# Mutating a nanobody against a Natrialbaceae DUF7344 protein

The target is a DUF7344 domain-containing protein from Natrialbaceae: MDREETPREQFDEVFRALADRQRRIALACLLESERALTITELANEIIVREDETRETAPPAGELGRVRIELYHKQLPLLAESDLVRYSADRDRVEPTDRVDEIDSFLPVE

The starting nanobody, numbered sequentially like the target: EVQLVESGGGLVQPGGSLRLSCAASGRGFILYTMGWFRQAPGKGRELVASISGRLGRTYYPDSVEGRFTISRDNAKRMVYLQMNSLRAEDTAVYYCAARRRFSDSDEYQYWGQGTQVTVSS

Predicted structure:
């Protein structure tokens, strides 16, 4: 029995990648940056955006938690959907051209 | 990998207005900074407006500030240049250009074929 990959399977993969709010925020942060970000920089941007009322440094441990989630879960899922590229040895995260297809689903600001 | 096609050029009287359009095709439009350049006969190309991708930050040189407005529609993949209070020195071929962010080069890599703007009595 032959089975072939279809464009619908590719759409489903992208929509699953965008279902998580933190992944949508991460993509928005990358698109608003003038340069590729390290995982630590991206984590800081996410924390700032999720805590719009804070005027001080983030709580202890929050940065470490977000970094771990990015490295082990969020960036791999986004890369699998071809929405980001990241290099662990250079610690650089950047969006791919594919984000053009999904910008309308991302938060503004 | 972006193709650019300008339109909207023409003949206009001093003090008049003209709106240029640039249609972009290809992937990743939102990752591109878009610019309008002009080249008068016997002169080099001059940037007259630029606009960043998602945030839409704009830049204008002193020679056109207050008279020209760049805008973009990311959904339609369009870039516009509204030119008001046109002067004879604005006569030039106008080019739409694109520069991808996150590349190794800061130069504009993709160019349209140009559209002629002539400001004359």
């Amino acid at each position: 029995m032959d089975r072939e990959e279809t464009p619908r399977e590719q759409f489903d993969e992208v929509f699953r990648a965008l279902a998580d709010r933190q992944r949508r925020i991460a993509l928005a942060c990358l698109l608003e940056s003038e340069r590729a970000l390290t995982i630590t920089e991206l984590a800081n941007e996410i924390i700032v955006r999720e805590d719009e009322t804070r005027e001080t440094a983030p709580p202890a441990g929050e940065l470490g938690r977000v970094r771990i989630e990015l490295y082990h879960k969020q960036l791999p899922l986004l890369a699998e959907s071809d929405l980001v590229r990241y290099s662990a040895d250079r610690d650089r995260v950047e969006p791919t051209d594919r984000v053009d297809e999904i910008d309308s689903f991302l938060p503004v600001e | 990998e972006v193709q650019l096609v300008e339109s909207g050029g023409g003949l206009v009287q001093p003090g008049g207005s003209l709106r240029l359009s640039c249609a972009a095709s290809g992937r990743g439009f939102i990752l591109y900074t878009m610019g309008w350049f002009r080249q008068a006969p016997g002169k080099g190309r001059e940037l007259v407006a630029s606009i960043s991708g998602r945030l839409g930050r704009t830049y204008y040189p002193d020679s056109v500030e207050g008279r020209f407005t760049i805008s973009r529609d990311n959904a339609k993949r369009m870039v516009y240049l509204q030119m008001n209070s046109l002067r004879a020195e604005d006569t030039a071929v106008y080019y739409c250009a694109a520069r991808r962010r996150f590349s190794d080069s800061d130069e504009y890599q993709y160019w349209g074929q140009g559209t002629q703007v002539t400001v004359s009595s």

Nothing was measured in the lab; all structures and effects on binding are model predictions.

## 1. R27Y

The R27Y mutation was predicted to compromise affinity for the target. Binder R27, in CDR1, had formed a salt bridge with target E101 while lying against the like-charged R98. Tyrosine removed both the attraction and the repulsion, perhaps a net loss in this setting, but the variant could not be placed reliably. The starting design remained the template, which changed only when a variant beat it.

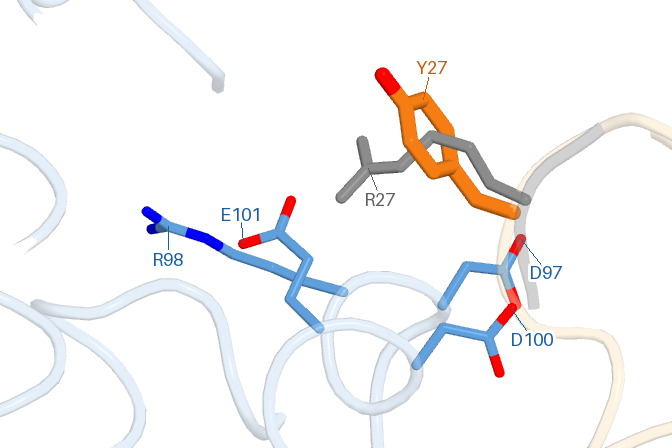
R27Y near target D97, R98, D100 and E101, with the old side chain gray, the new one orange and target residues blue. Throughout, dashed lines are the polar contacts of just the one model drawn; the text follows the consensus of the predictions, so the two can differ.

## 2. R57G/R101T/F102L

With R57G/R101T/F102L, the binder underperformed the template in the prediction. In CDR2, R57 had paired with target E34. In CDR3, R101 had grazed target S33 and E34, and F102 had rested on R35, A36 and P95. Two positive charges and an aromatic ring went at once, and without a trustworthy pose, none could be singled out.

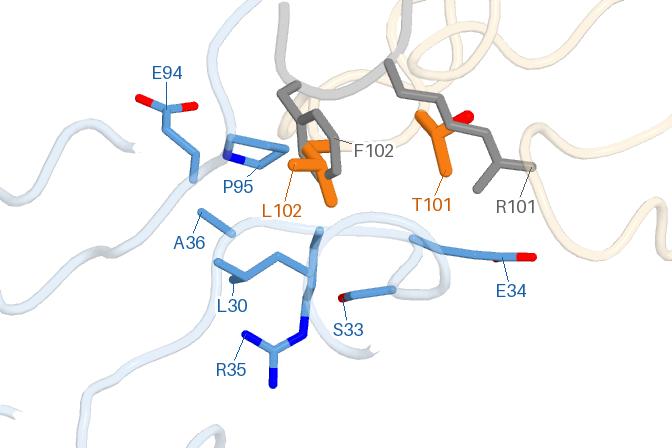
F102L and R101T beside target L30, S33 to A36, E94 and P95.

## 3. I30Y

The computed call for I30Y was that binding was sharply down. Binder I30, in CDR1, had nestled against target L31, V99 and D103, with its backbone hydrogen-bonded to D100. A long phenolic side chain may not have fitted where compact isoleucine did, though the variant's placement was too uncertain to show a clash.

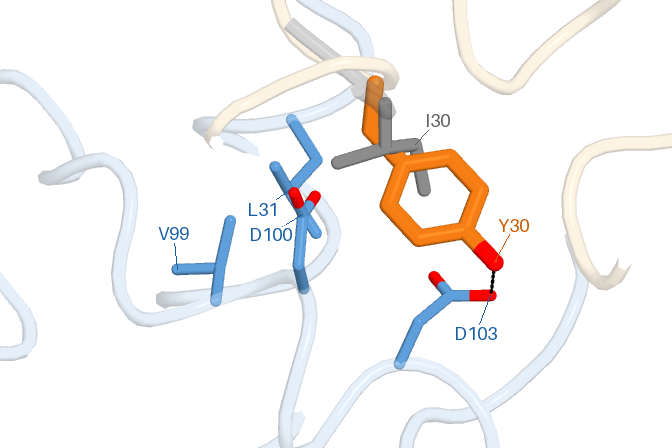
I30Y with target L31, V99, D100 and D103.

## 4. F29W/L31F

F29W/L31F was computed to bind the target much more weakly. Binder F29 had only brushed target D100, whereas binder L31 had sat against P95, D97 and V99. Both mutations enlarged CDR1, so crowding was plausible, but no dependable complex emerged.

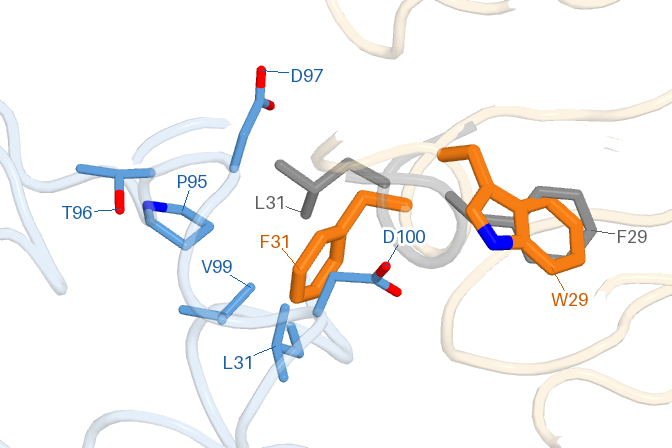
L31F and F29W overlaid on the template's pose, near target L31, P95 to D97, V99 and D100.

## 5. L31H/R100L/F102L

Predicted engagement of the target by the L31H/R100L/F102L variant waned greatly. Binder L31 and F102 had both leaned on target P95, and binder R100, in CDR3, had formed a salt bridge with D97. The mutations made one nonpolar contact more polar, shrank the other and removed the charge. Any of these could have mattered, and the new contacts were unresolved.

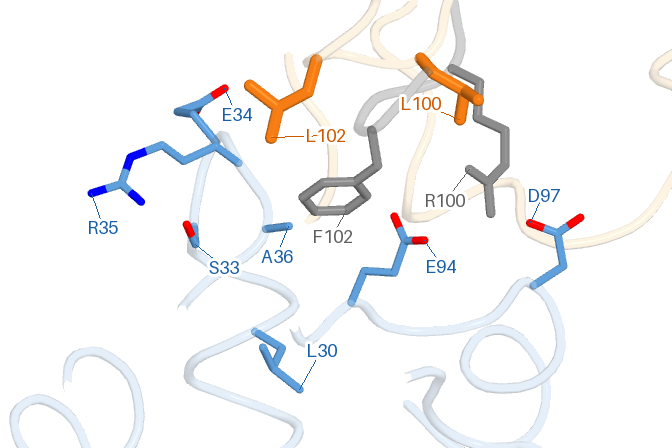
F102L and R100L superposed on the template's pose, with target L30, S33 to A36, E94 and D97.

## 6. G28N/F29P/L55I

The G28N/F29P/L55I variant looked like a far worse binder than the template in the model. Binder G28 had lightly touched target D97 and D100, F29 had skimmed D100, and L55 in CDR2 had lain against E32. Replacing flexible glycine and adding rigid proline next door may have distorted CDR1, although no convincing pose was available to check.

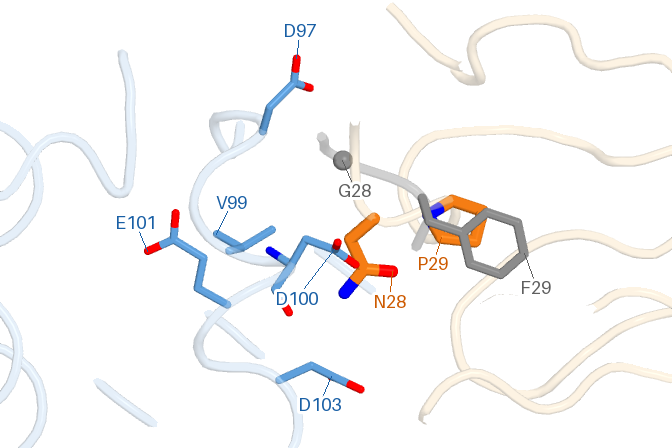
G28N and F29P laid over the template's pose, beside target D97, V99 to E101 and D103.

## 7. L31A/R54E/R100W

The L31A/R54E/R100W mutations were predicted to compromise affinity severely. Binder R54, in CDR2, had contacted target L31, formed salt bridges with E32 and D103, and hydrogen-bonded to the P107 backbone. Glutamate would probably be repelled there. However, the variant also trimmed binder L31 and gave up R100's pairing with target D97, and its binding mode was unclear.

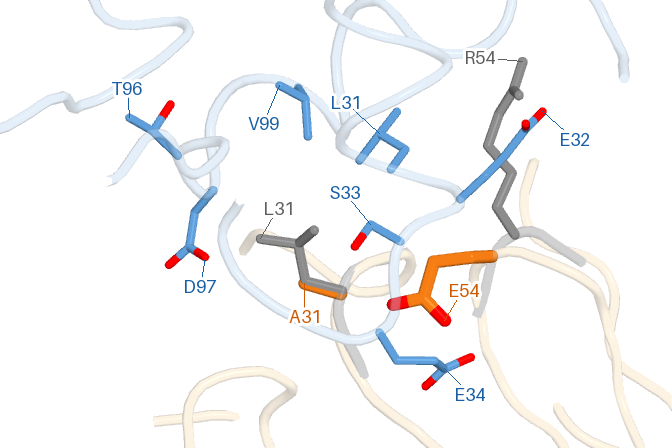
R54E and L31A overlaid on the template's pose, with target L31 to E34, T96, D97 and V99.

## 8. L31N/F102W

Modelled with L31N/F102W, the binder underperformed the template by a wide margin. Both original side chains had covered target P95, whose nonpolar ring offers a side-chain amide nothing to hydrogen-bond with. Asparagine may have suited it poorly, or tryptophan may have been too large beside target R35 and A36. The ill-defined pose left both possibilities open.

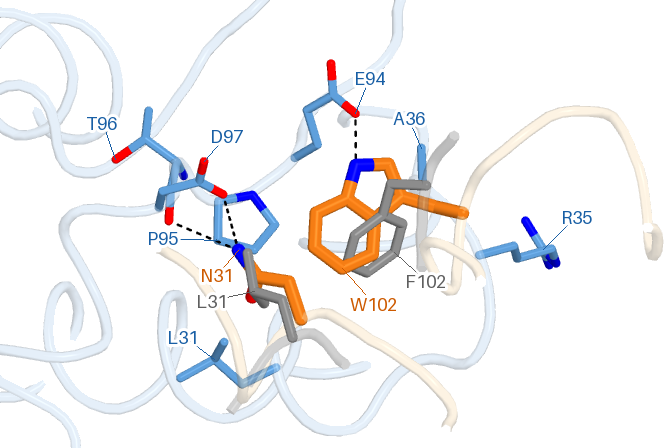
F102W and L31N among target L31, R35, A36 and E94 to D97.

## 9. L31Y/R101K

For L31Y/R101K, predicted binding was steeply down. Lysine kept the charge of binder R101, which had been marginal near target S33 and E34, while tyrosine replaced a leucine seated against P95, D97 and V99. That made L31Y the likelier cause, though it was not tested alone and the variant never settled convincingly on the target.

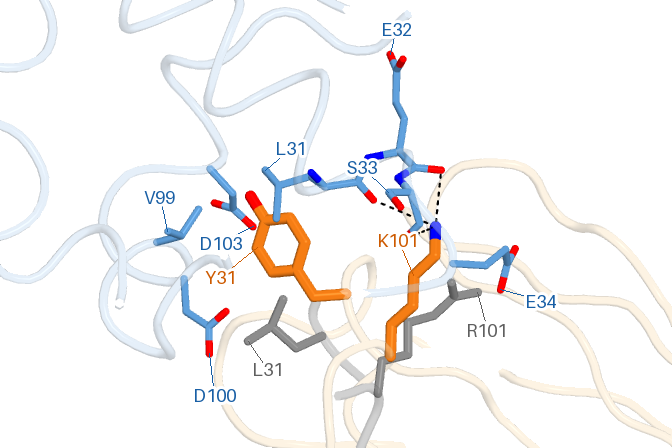
L31Y and R101K with target L31 to E34, V99, D100 and D103.

## 10. G28L/L31F

The calculation for G28L/L31F gave far weaker binding. Leucine added bulk where binder G28 had skirted target D97 and D100, and phenylalanine added more beside P95 and V99. The new contacts could not be assigned. Both variants containing L31F had now fared badly, though each carried another mutation.

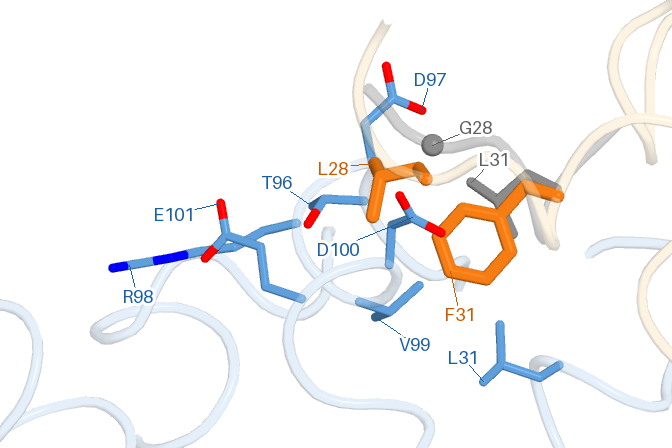
L31F and G28L superposed on the template's pose, near target L31 and T96 to E101.

## 11. R54L/R101Y/F102M

Modelled engagement by the R54L/R101Y/F102M variant fell substantially. Leucine could not reproduce binder R54's salt bridges to target E32 and D103 or its hydrogen bond to P107. CDR3 also lost a charge near target E34 and the flat ring over P95. With no reliable structure, these losses could not be separated.

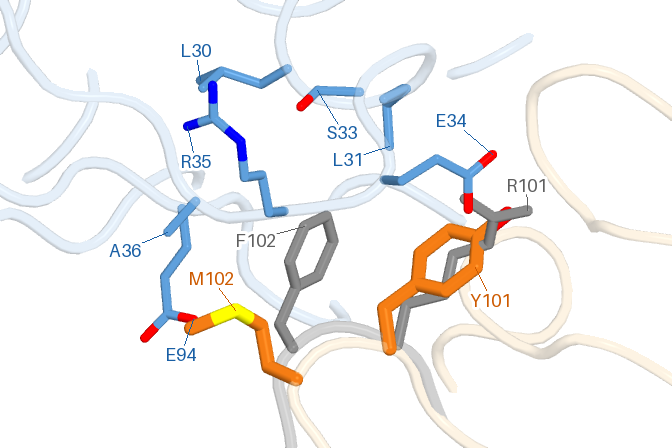
F102M and R101Y laid over the template's pose, with target L30, L31, S33 to A36 and E94.

## 12. L31H/L55K/R101Y

The L31H/L55K/R101Y variant came out as a much worse predicted binder than the template. Lysine at binder position 55 might have paired with target E32, but no credible pose showed it. Meanwhile, histidine replaced the leucine on target P95, and tyrosine removed a charge near E34. This variant, too, was discarded.

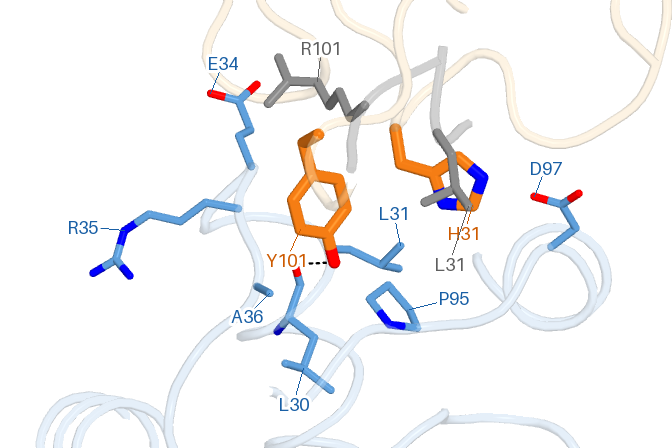
R101Y and L31H beside target L30, L31, E34 to A36, P95 and D97.

## 13. F29Y/S52F

The F29Y/S52F mutations were predicted to boost affinity for the target. Binder S52, in CDR2, had made no steady contact, whereas F52 reached target E34. Y29 only grazed target D100, as F29 had, so the ring at 52 seemed the likelier contributor, although neither mutation was isolated.

Elsewhere, binder L31 gained contact with target T96, and binder R54 gained backbone-mediated hydrogen bonds with E32 and D103. The salt bridges from binder R54 to target E32 and from R57 to E34 disappeared, suggesting that neither was indispensable. This variant became the template.

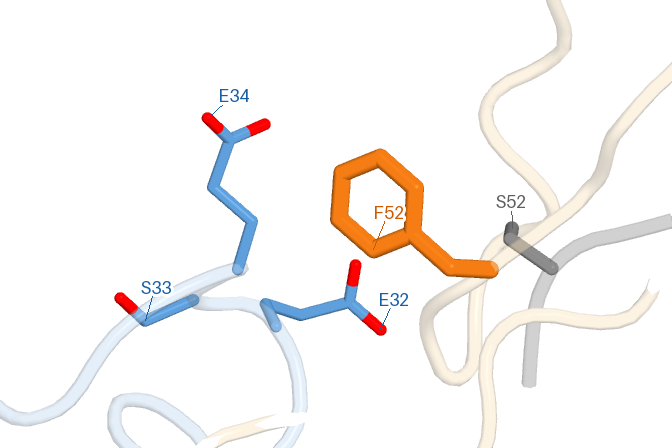
S52F next to target E32, S33 and E34.

## 14. F52H

With F52H, the binder outperformed the new template in the prediction. Histidine kept a ring against target E34 and added a hydrogen bond to it, which phenylalanine's side chain could not supply. Binder T33 also hydrogen-bonded to E34, and the backbones of binder R54 and target L31 formed a hydrogen bond. Better polar partners for the glutamate plausibly explained the gain, and H52 was carried forward.

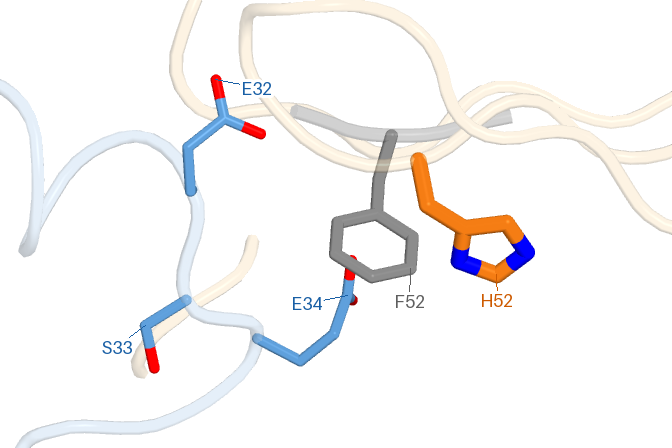
F52H alongside target E32, S33 and E34.

## 15. I30E

The model's call for I30E was that binding was far down. In this template, binder I30 had touched target D103 and hydrogen-bonded through its backbone to D100. A carboxylate near those aspartates would probably be repelled, though the pose was too doubtful to confirm it. Together with I30Y, this suggested a preference for a compact nonpolar residue, and isoleucine stayed.

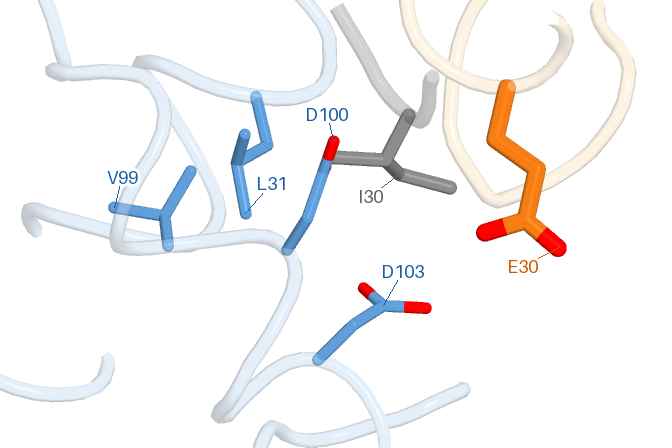
I30E near target L31, V99, D100 and D103.

## 16. T33V/H52K/R99K

Much weaker binding was computed for T33V/H52K/R99K. All the original residues had converged on target E34: binder T33 and H52 through hydrogen bonds, and R99 in CDR3 through a salt bridge. Valine lacked the hydroxyl, and the lysines offered charge without the flat shapes of histidine and arginine. Positive charge alone was apparently insufficient, but the variant's contacts remained unknown and it was dropped.

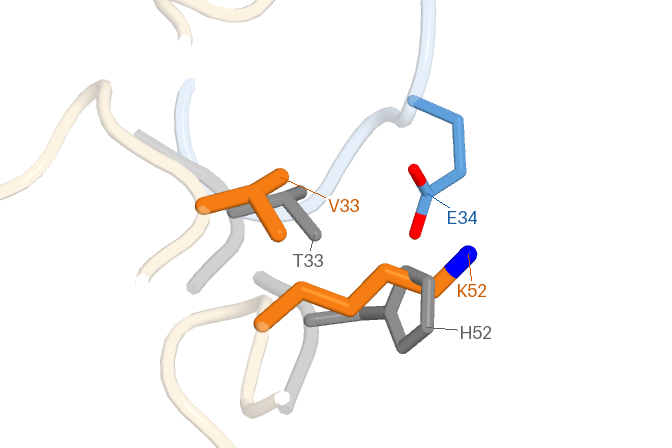
H52K and T33V around target E34.

## 17. R27Y/H52Y/Q109K

Predicted engagement by the R27Y/H52Y/Q109K variant intensified. Binder R27 had by now only skimmed target D97, R98 and D100, whereas Y27 lay against D97 and E101 and hydrogen-bonded to E101. Y52 kept the contact with target E34 but lost the hydrogen bond. Neither Q109 nor K109, in CDR3, touched the target steadily. Binder I30 lost its backbone bond to target D100 and its contact with D103, and binder L31 left V99.

R27Y alone had hurt the starting design, where arginine had a salt bridge to lose. That bridge was already absent here, which might explain the difference, although the other mutations could also have been responsible. All three entered the template.

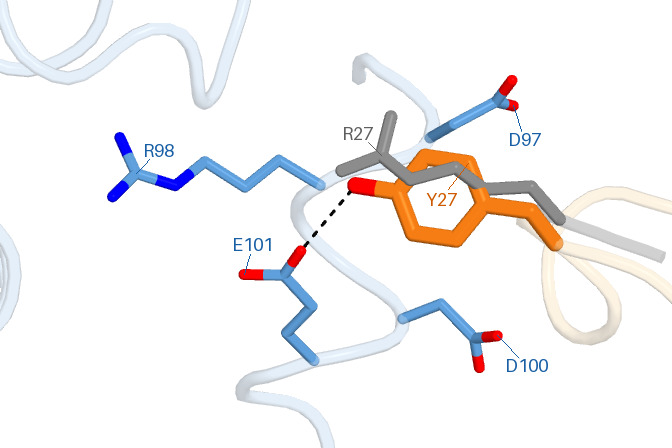
R27Y with target D97, R98, D100 and E101.

## 18. F102Y

The F102Y variant looked like a far worse binder than the template in the prediction. Binder F102 had contacted target S33, R35, A36, E94 and P95. Tyrosine kept most of this and hydrogen-bonded to the backbone of target L30 and S33. However, binder G28 and Y29 lost their backbone bonds to target D100, and binder L31 exchanged T96 for V99. Accommodating the hydroxyl may have shifted the nanobody at CDR1's expense, so phenylalanine was retained.

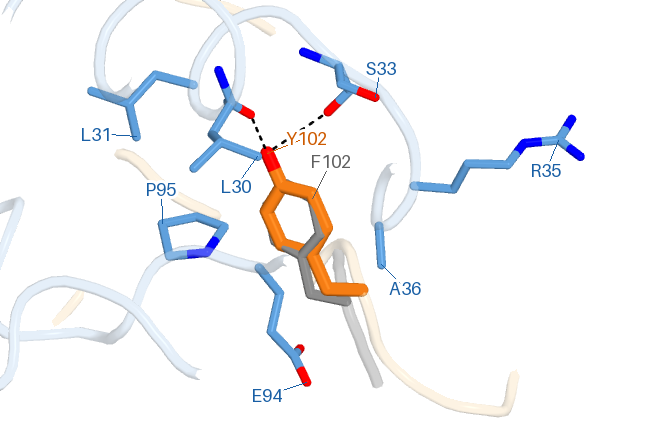
F102Y among target L30, L31, S33, R35, A36, E94 and P95.

## 19. G28K

The G28K mutation was predicted to compromise affinity heavily. Binder G28 had hydrogen-bonded through its backbone to target D100. Lysine offered a complementary charge, yet the model could not position the variant with confidence. Asparagine and leucine had also appeared here in poorer variants, so the loop may have needed glycine's small size or backbone freedom.

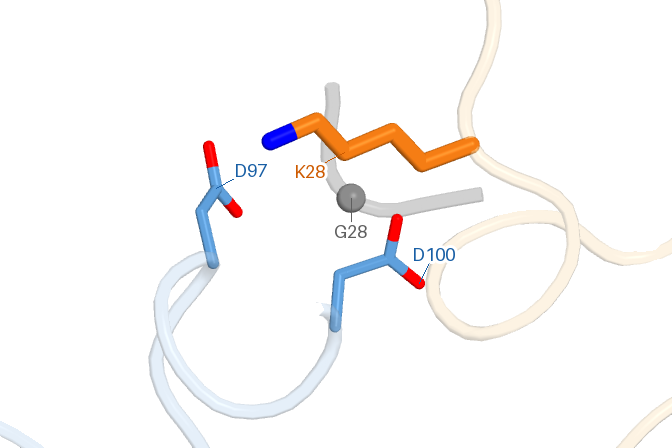
G28K beside target D97 and D100.

## The best design and what the target favors

Variant 17 was the best overall, differing from the start by R27Y/F29Y/S52Y/Q109K. It was predicted to bind far better than the starting nanobody, with moderate confidence in the modelled interface.

Its sequence: EVQLVESGGGLVQPGGSLRLSCAASGYGYILYTMGWFRQAPGKGRELVASIYGRLGRTYYPDSVEGRFTISRDNAKRMVYLQMNSLRAEDTAVYYCAARRRFSDSDEYKYWGQGTQVTVSS

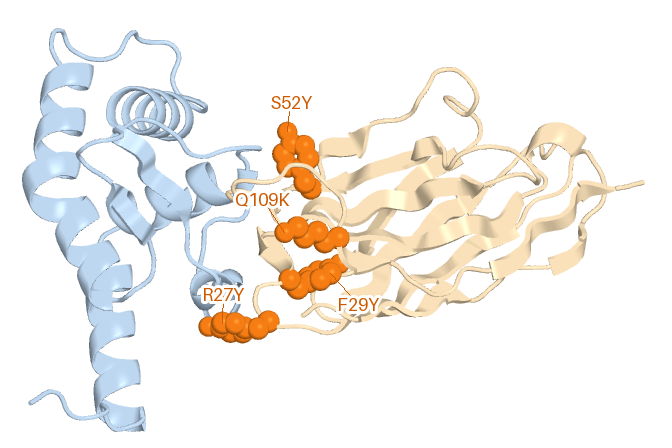
The whole final complex, with the target pale blue, the binder pale orange and side chains that differ from the start as orange spheres.

The predictions favored a binder that met this acidic surface with arginines and well-fitted nonpolar side chains. Binder R54 paired with target D103 and hydrogen-bonded to the backbone of D103, L106 and P107. Binder R57 paired with target E32, framework R77 with D100, and R100 with D97. These roles came from the modelled contacts, since none of those arginines was mutated alone.

Along the target helix carrying D97, D100 and E101, the predictions favored glycine at binder position 28 and isoleucine at 30, with the CDR1 backbone bonded to D100. Tyrosine at 27 appeared to depend on context. Over target P95, they favored binder L31 and F102, although position 31 was only ever changed in combination. Against the target's E34 loop, the improved designs all had a ring at binder position 52, where histidine beat phenylalanine and tyrosine was never tested alone.

The clearest things to avoid, by these predictions, were lysine at binder position 28, a large aromatic or an acid at 30, and an added hydroxyl at 102, whose new hydrogen bonds did not make up for what was lost elsewhere.